# Substitutions in a minibinder against the xanthine dehydrogenase iron-sulfur-binding subunit

The target was the xanthine dehydrogenase iron-sulfur-binding subunit of Escherichia coli O157:H7.

Target sequence: MNHSETITIECTINGMPFQLHAVPGTPLSELLREQGLLSVKQGCCVGECGACTVLVDGTAIDSCLYLAAWAEGKEIRTLEGEAKGGKLSHVQQAYAKSGAVQCGFCTPGLIMATTAMLAKPREKPLTITEIRRGLAGNLCRCTGYQMIVNTVLDCEKTK

Starting binder sequence: DEELERKFGGEYYRFKKIYDLVKEYAGEKRYMRIYFEYLKRKFRRSKKNREFVKFLIRQYRKLQ

Computed backbone of the complex, before any changes:
């Protein structure tokens, strides 16, 4: 039907330019998965679990609650782009070492949320309270919440 | 933001992310209409989620 016509979205995903097509109401998470970026999970779709977390211009965004049309002109980062030259990012390594990787469903979103949190300019190290607030939308039933908080603290300490 | 925290308390940090998107994209009326229809579908199961969507729509209309 002509009212379901696609729109064209030009964006950068993990450092590469893309020209993508979607119907106007398509969530970003769906568009990203169509490109084979399967680290982007679709869970609750109401902002509770954070399994769909990606970075849009450096900000952690629930991609299931973000319209693909809004990605026009933006830089998008998913887990697939965090390793460079076969080397895991600092955050990825911390999650792997701490054992906070019991379930592959929640871990990609947690890594992306942690990456954004640590990238913000700050005068002081993150407090536990700030970490909990930053992870409020990233619920993982498979991995202990305290393990996740400790992983973020370790990233802060060793950065 | 005070009204959001007062009304939704323990859900504040979750709802704030969505509220900020509505404020950011408020000028894109067609996509906001589409977005609110999307949110109505996804947020239909709990009373608090439905109340939040109604709150968002009211706040959006005040910005217009």
């Amino acid at each position: 039907m002509n009212h379901s016509e696609t729109i064209t979205i030009e964006c950068t995903i993990n450092g590469m330019p893309f020209q993508l097509h979607a119907v106007p109401g398509t969530p970003l998470s769906e568009l990203l998965r169509e490109q084979g970026l399967l680290s982007v999970k679709q869970g609750c779709c109401v902002g509770e679990c954070g399994a769909c977390t990606v970075l849009v211009d450096g900000t952690a965004i629930d991609s299931c609650l973000y319209l693909a049309a809004w990605a026009e002109g933006k830089e998008i980062r998913t887990l697939e782009g965090e390793a460079k030259g076969g080397k895991l990012s600092h955050v990825q390594q911390a999650y792997a070492k701490s054992g906070a990787v019991q379930c592959g469903f929640c871990t990609p979103g947690l890594i992306m949320a942690t990456t954004a949190m640590l990238a913000k300019p700050r005068e002081k190290p993150l407090t536990i309270t700030e970490i909990r607030r930053g992870l409020a939308g990233n619920l993982c039933r498979c991995t202990g919440y305290q393990m996740i908080v400790n992983t973020v603290l370790d990233c802060e300490k060793t950065k | 933001d005070e009204e959001l925290e007062r009304k939704f308390g323990g859900e504040y940090y979750r709802f704030k992310k969505i509220y900020d998107l509505v404020k950011e994209y408020a000028g894109e009326k067609r996509y906001m209409r589409i977005y609110f229809e999307y949110l109505k579908r996804k947020f239909r199961r709990s009373k608090k989620n439905r109340e939040f969507v109604k709150f968002l729509i009211r706040q959006y209309r005040k910005l217009q």

All structures and effects were computed rather than measured, each effect reflecting how a prediction model rated the interface.

(1) The binder mutant p.Tyr35Met + p.Tyr38Lys + p.Leu39Trp, altered throughout in helix 3, scored below the starting sequence. Tyr35 had hydrogen-bonded to the backbone of target Leu65 and packed against target Leu65, Leu67 and Trp70, whereas methionine reached only Trp70. Lys38 exchanged the tyrosine's bond to the target Cys64 backbone for one to the target Gly25 backbone, and Trp39 made fuller contact with target Leu65. Losing the anchored tyrosine rings may have outweighed the new contacts, although no substitution was isolated. The start remained the parent sequence.

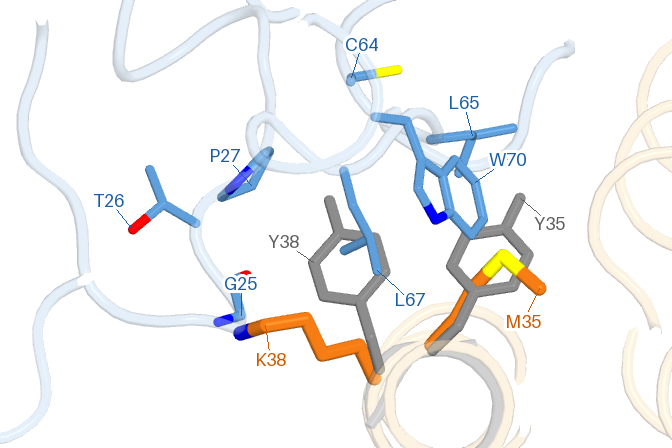
Binder p.Tyr35Met + p.Tyr38Lys, with old side chains in gray, new ones in orange and target residues, including Gly25, Cys64, Leu65, Leu67 and Trp70, in blue. Throughout, dashed lines are the polar contacts of just the one model drawn; the text goes by what most predictions agree on, which may be fewer bonds.

(2) The pair p.Glu28Gln + p.Tyr31Leu gave a slight predicted gain. In the binder loop between helices 2 and 3, Gln28 kept the hydrogen bond to target Trp70 without the negative charge. Leu31 in helix 3 lay against target Pro24, Leu67 and Ala69, as tyrosine had. Leucine plausibly suited this nonpolar patch, but the unchanged contacts did not explain the gain. This mutant became the parent sequence.

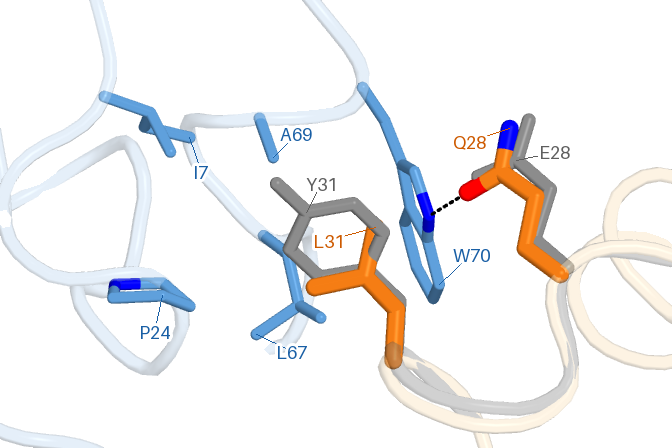
Binder p.Glu28Gln + p.Tyr31Leu beside target Pro24, Leu67, Ala69 and Trp70.

(3) In helix 2, p.Tyr25Phe was predicted to be harmless. Removing the hydroxyl eliminated hydrogen bonds to target Tyr66 and Lys74, but the ring stayed on target Trp70 and also packed against Tyr66. Aromatic packing therefore appeared sufficient at this binder position. With no advantage, the substitution was not carried forward.

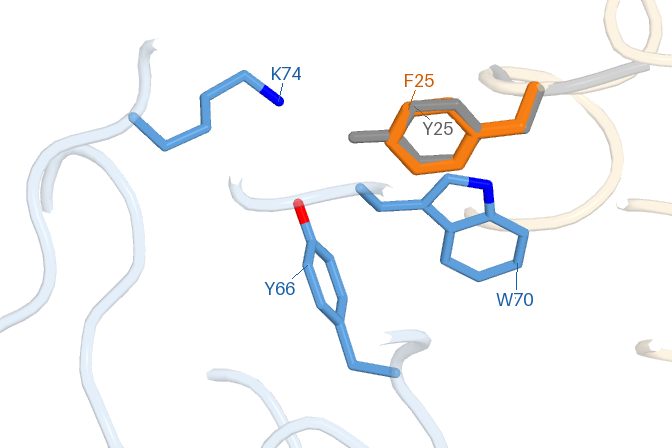
Binder p.Tyr25Phe with target Tyr66, Trp70 and Lys74.

(4) Combining p.Ile18Leu + p.Tyr25Ile + p.Phe43Trp produced a large predicted loss. In binder helix 2, Leu18 still met target Leu65, while Ile25 touched target Tyr66 and Trp70 without the tyrosine's hydrogen bonds. In helix 3, Trp43 retained contact with target Val46 but not Leu65. Binder Gln28 also lost its bond to target Trp70, and binder Leu31 traded target Pro24 and Leu67 for Trp70. A poor fit of the branched Ile25 or bulky Trp43 may have shifted the wider interface. The parent sequence was kept.

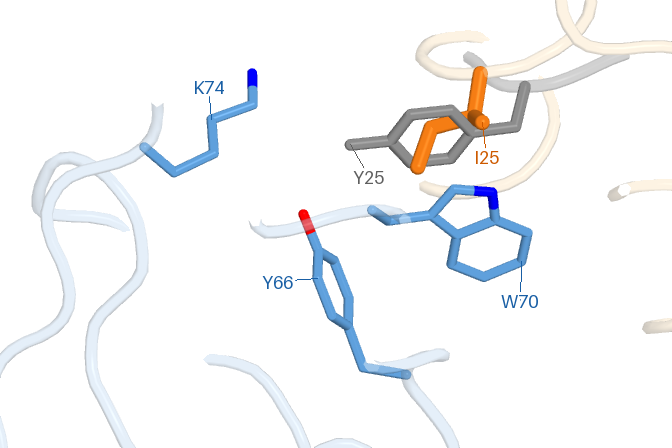
Binder p.Tyr25Ile with target Tyr66, Trp70 and Lys74.

(5) The mutant p.Gly27Ser scored level with the parent sequence and was not adopted. Neither glycine nor serine at this binder loop position made a consistent contact with the target. Nearby, binder Ile34 replaced Leu31 against target Pro24. The loop apparently tolerated a small side chain without profiting from it.

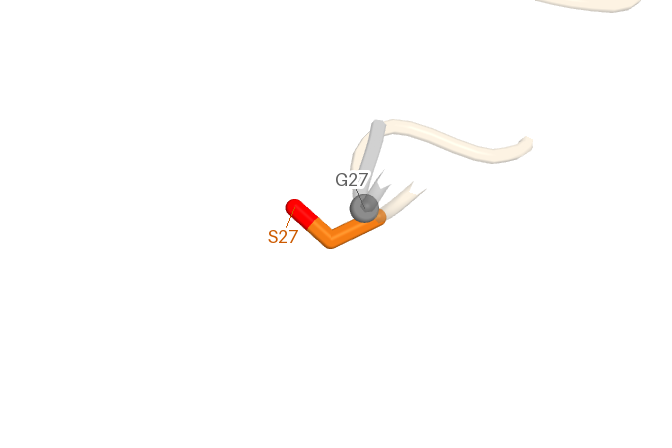
Binder p.Gly27Ser, with no target residue close enough to be drawn.

(6) With p.Arg14Asn + p.Tyr38Met, the binder was predicted to bind worse. Arg14 in helix 2 had bonded to the target Val46 backbone, lain along target Gly47 and Glu48, and formed a salt bridge with the latter. The shorter, neutral asparagine bonded to the target Gly137 backbone instead. Binder Met38 touched target Leu65 but had no hydroxyl to offer the target Cys64 backbone. Either loss of polar contacts could have been responsible, and both substitutions were dropped.

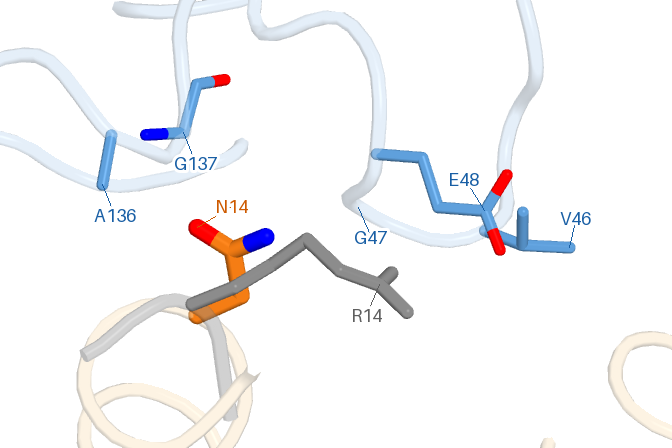
Binder p.Arg14Asn near target Val46, Gly47, Glu48 and Gly137.

(7) The substitution p.Ile18Val made no appreciable predicted difference. Isoleucine in binder helix 2 had rested against target Leu65, which the smaller valine only grazed. The salt bridge between binder Arg14 and target Glu48 also disappeared, suggesting that neither this charge pair nor close packing at position 18 was essential. The parent sequence was unchanged.

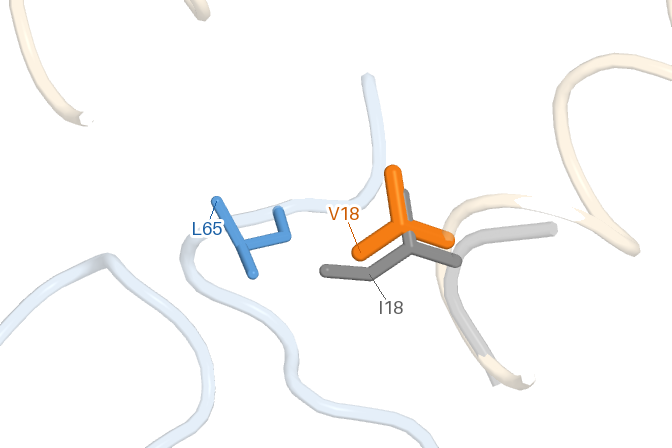
Binder p.Ile18Val beside target Leu65.

(8) The combination p.Leu21Met + p.Tyr25Ala + p.Arg30Val was predicted to be harmful. In binder helix 2, Leu21 had contacted target Tyr66 and Trp70, whereas methionine contacted target Ile61, Leu65 and Tyr66. Ala25 still touched target Trp70 but lacked the bonds to target Tyr66 and Lys74. In helix 3, Arg30 had only brushed target Pro24; Val30 packed against target Trp70 and bonded to it through its own backbone, while binder Gln28 lost its bond there. Removal of the ring at position 25 was a plausible but unisolated cause. The mutant was set aside.

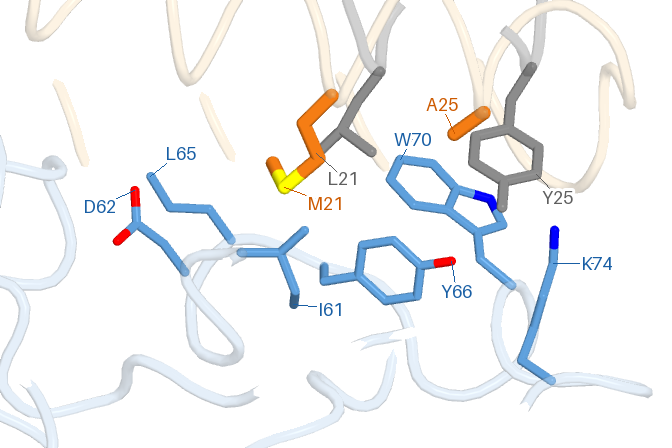
Binder p.Leu21Met + p.Tyr25Ala with target Ile61, Leu65, Tyr66, Trp70 and Lys74.

(9) The mutant p.Arg14His + p.Phe43Tyr + p.Asn49Phe scored below the parent sequence, which was retained. Binder His14 bonded to the backbones of target Val46 and Gly47 but lacked arginine's contacts with target Glu48. Tyr43 added a bond to the target Val46 backbone while losing touch with target Leu65. In binder helix 4, Asn49 had scarcely reached target Val46, and Phe49 now lay against Glu48. The extra backbone bonds may have been poor compensation for lost packing and for giving that acidic residue a nonpolar neighbour.

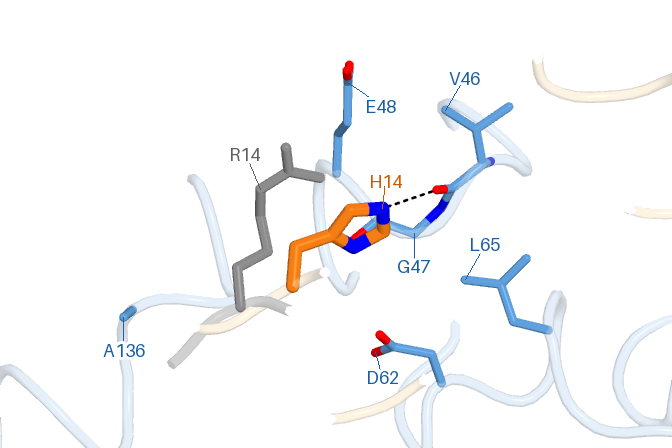
Binder p.Arg14His near target Val46, Gly47 and Glu48.

(10) On its own, p.Phe43Leu was predicted to be neutral. Leucine in binder helix 3 preserved the contact with target Val46 and gave up that with target Leu65. Loss of the Leu65 contact alone was therefore unlikely to explain the results of mutants 4 and 9, and a smaller hydrophobic side chain seemed adequate. Phe43 stayed in the parent sequence.

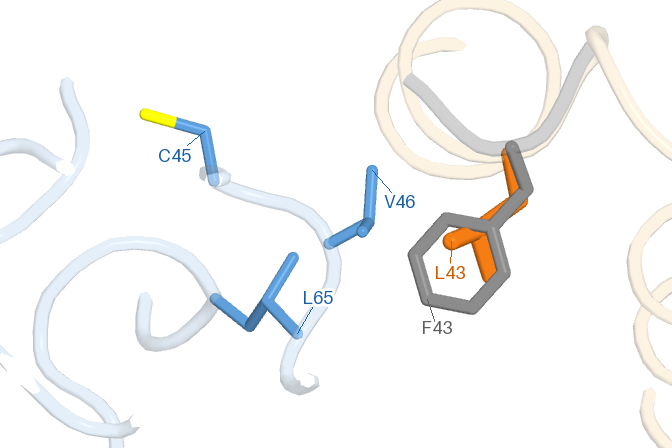
Binder p.Phe43Leu with target Cys45, Val46 and Leu65.

(11) Introducing p.Glu37Ser left predicted binding about the same. Neither glutamate nor serine at this position in binder helix 3 engaged the target steadily, which was consistent with the charge being dispensable. The mutant did not replace the parent sequence.

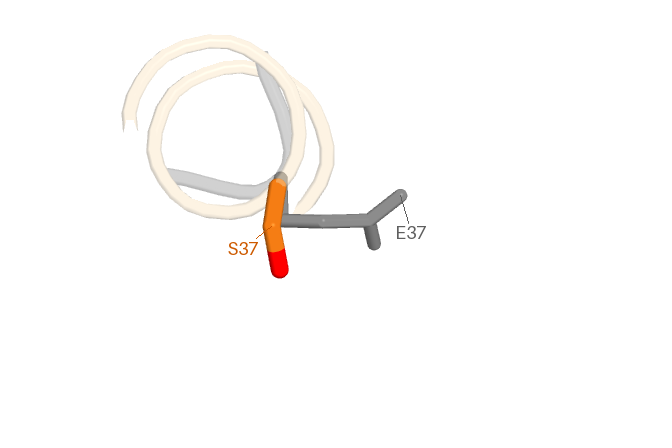
Binder p.Glu37Ser, with no target residue within drawing distance.

(12) Together, p.Glu2Asp + p.Gly10Glu + p.Glu37Ser scored slightly above the parent sequence. These binder positions, in helices 1, 2 and 3 respectively, had no lasting target contact before or after, so contacts did not explain the gain. Replacing the flexible Gly10 may have steadied helix 2, but that substitution was not tested alone. All three were carried into the new parent sequence.

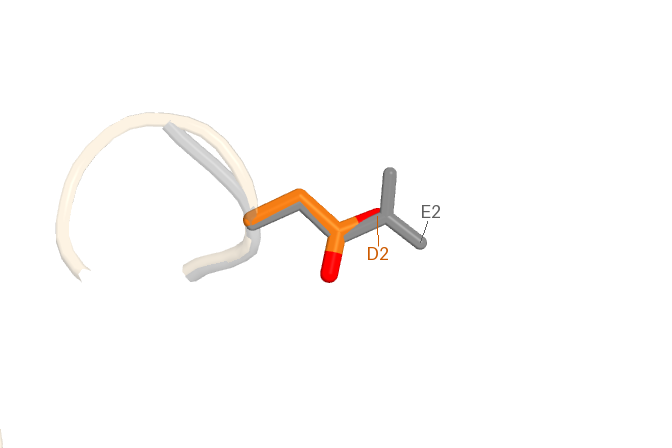
Binder p.Glu2Asp, with no target residue near enough to appear.

(13) The single substitution p.Gly9Pro was predicted to be helpful. Neither residue made a persistent target contact, and the only contact change was that binder Arg14 no longer packed against target Gly47. The benefit may thus have been indirect: proline restricts the backbone and, this early in helix 2, could have helped to set the start of a helix bearing several interface residues. This mutant became the parent sequence.

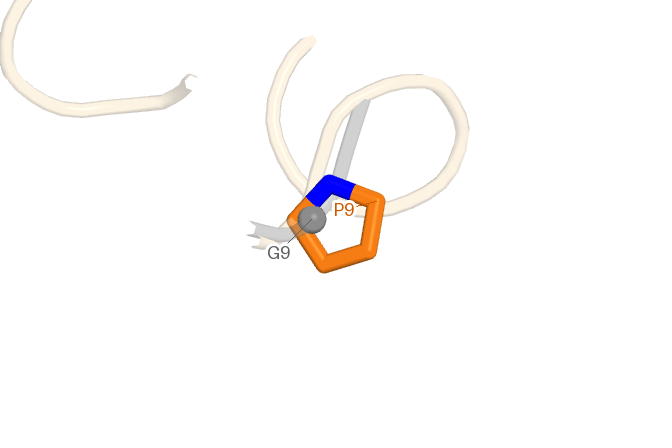
Binder p.Gly9Pro, with no target residue close enough to be shown.

(14) The exchange p.Lys42Arg brought neither a predicted gain nor a loss. Arginine in binder helix 3 leaned against target Cys45 just as lysine had, so the two long, basic side chains appeared interchangeable. Added contacts from binder Tyr13 to target Ala136 and from binder Arg14 to target Gly47 gave no evident benefit, and lysine was kept.

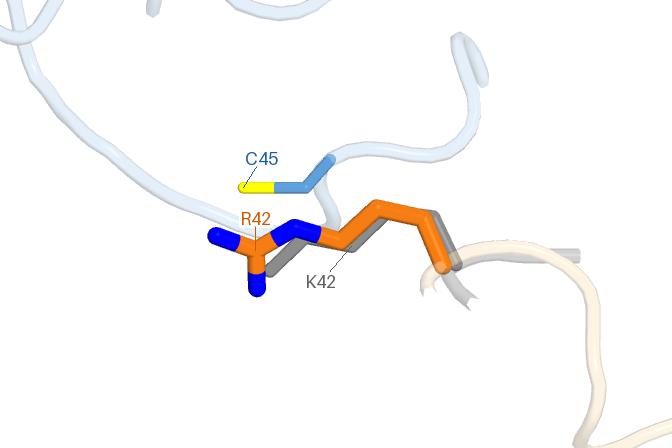
Binder p.Lys42Arg beside target Cys45.

(15) Tested alone, p.Ile18Leu was predicted to be harmless. Leucine maintained the packing against target Leu65, although binder Lys17 lost its salt bridge to target Asp62 and binder Leu21 its contact with target Trp70. The result pointed toward positions 25 and 43 as the source of the large loss in mutant 4, with the caveat that the parent sequence had since changed. The substitution was not taken forward.

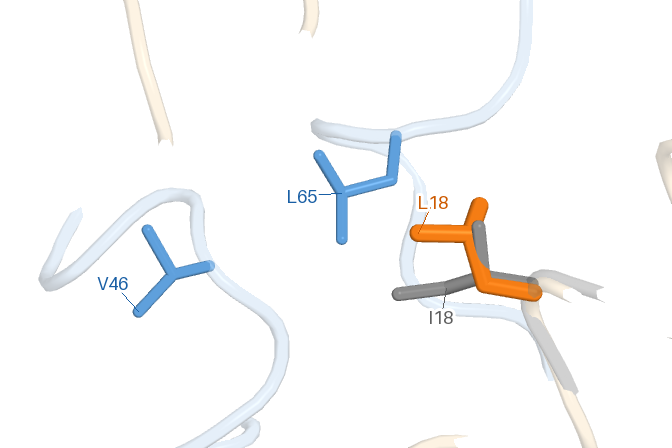
Binder p.Ile18Leu with target Val46 and Leu65.

(16) The mutant p.Lys17Leu + p.Tyr38Asp was predicted to bind worse and was discarded. Leu17 in binder helix 2 could not form lysine's salt bridge and hardly reached target Asp62. The short Asp38 made no stable target contact, and binder Lys42 took over the bond to the target Cys64 backbone. Because the salt bridge had vanished without cost in mutant 15, replacing Tyr38 seemed the likelier cause, although the two substitutions were not separated.

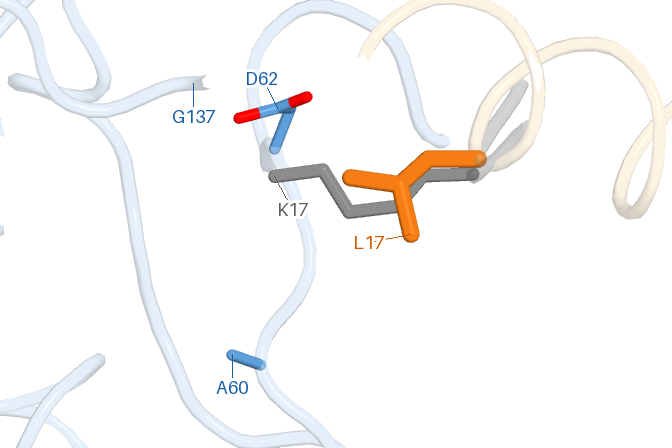
Binder p.Lys17Leu near target Ala60, Asp62 and Gly137.

The best design was mutant 13, which differed from the start by p.Glu2Asp + p.Gly9Pro + p.Gly10Glu + p.Glu28Gln + p.Tyr31Leu + p.Glu37Ser. It scored far above the starting sequence, and its interface was predicted with confidence.

Final binder sequence: DDELERKFPEEYYRFKKIYDLVKEYAGQKRLMRIYFSYLKRKFRRSKKNREFVKFLIRQYRKLQ

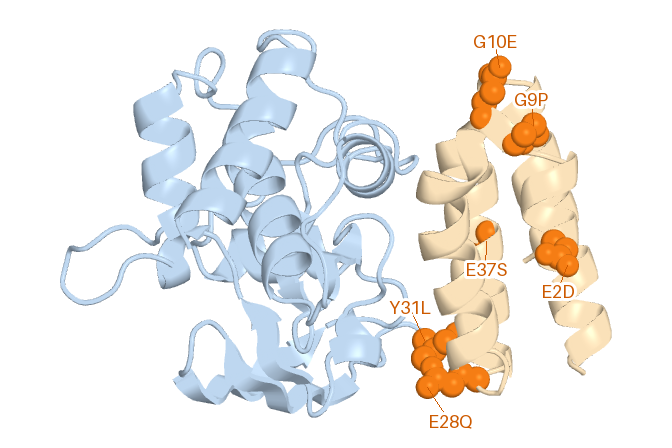
The whole final complex, with the target in pale blue, the binder in pale orange and the side chains that differ from the start as orange spheres.

Overall, the predictions favored a binder that covered target Leu65, Tyr66, Leu67 and Trp70 with hydrophobic side chains from helices 2 and 3. On the binder, this meant an aliphatic residue at 18 (isoleucine, valine or leucine), leucine at 21 and 31, an aromatic ring at 25 with or without a hydroxyl, and tyrosine at 35. Phenylalanine or leucine at 43 served against target Val46, and lysine or arginine at 42 against target Cys45.

The favored design also placed hydrogen-bond donors against the backbone of the target's loops, with binder Arg14, Tyr35 and Tyr38 reaching target Val46, Leu65 and Cys64 respectively. Binder Gln28 bonded to target Trp70, and binder Tyr13, which was never varied, to target Arg133. The salt bridges to target Glu48 and Asp62 each appeared dispensable. Away from the interface, the predictions preferred proline to glycine at binder position 9, the only substitution to give a gain by itself.

The predictions disfavored every mutant that replaced binder Arg14, Tyr35 or Tyr38, removed the ring at 25, or enlarged Phe43. Each of those mutants carried several substitutions, so the evidence against any one change was indirect, but it recurred most often at Tyr38.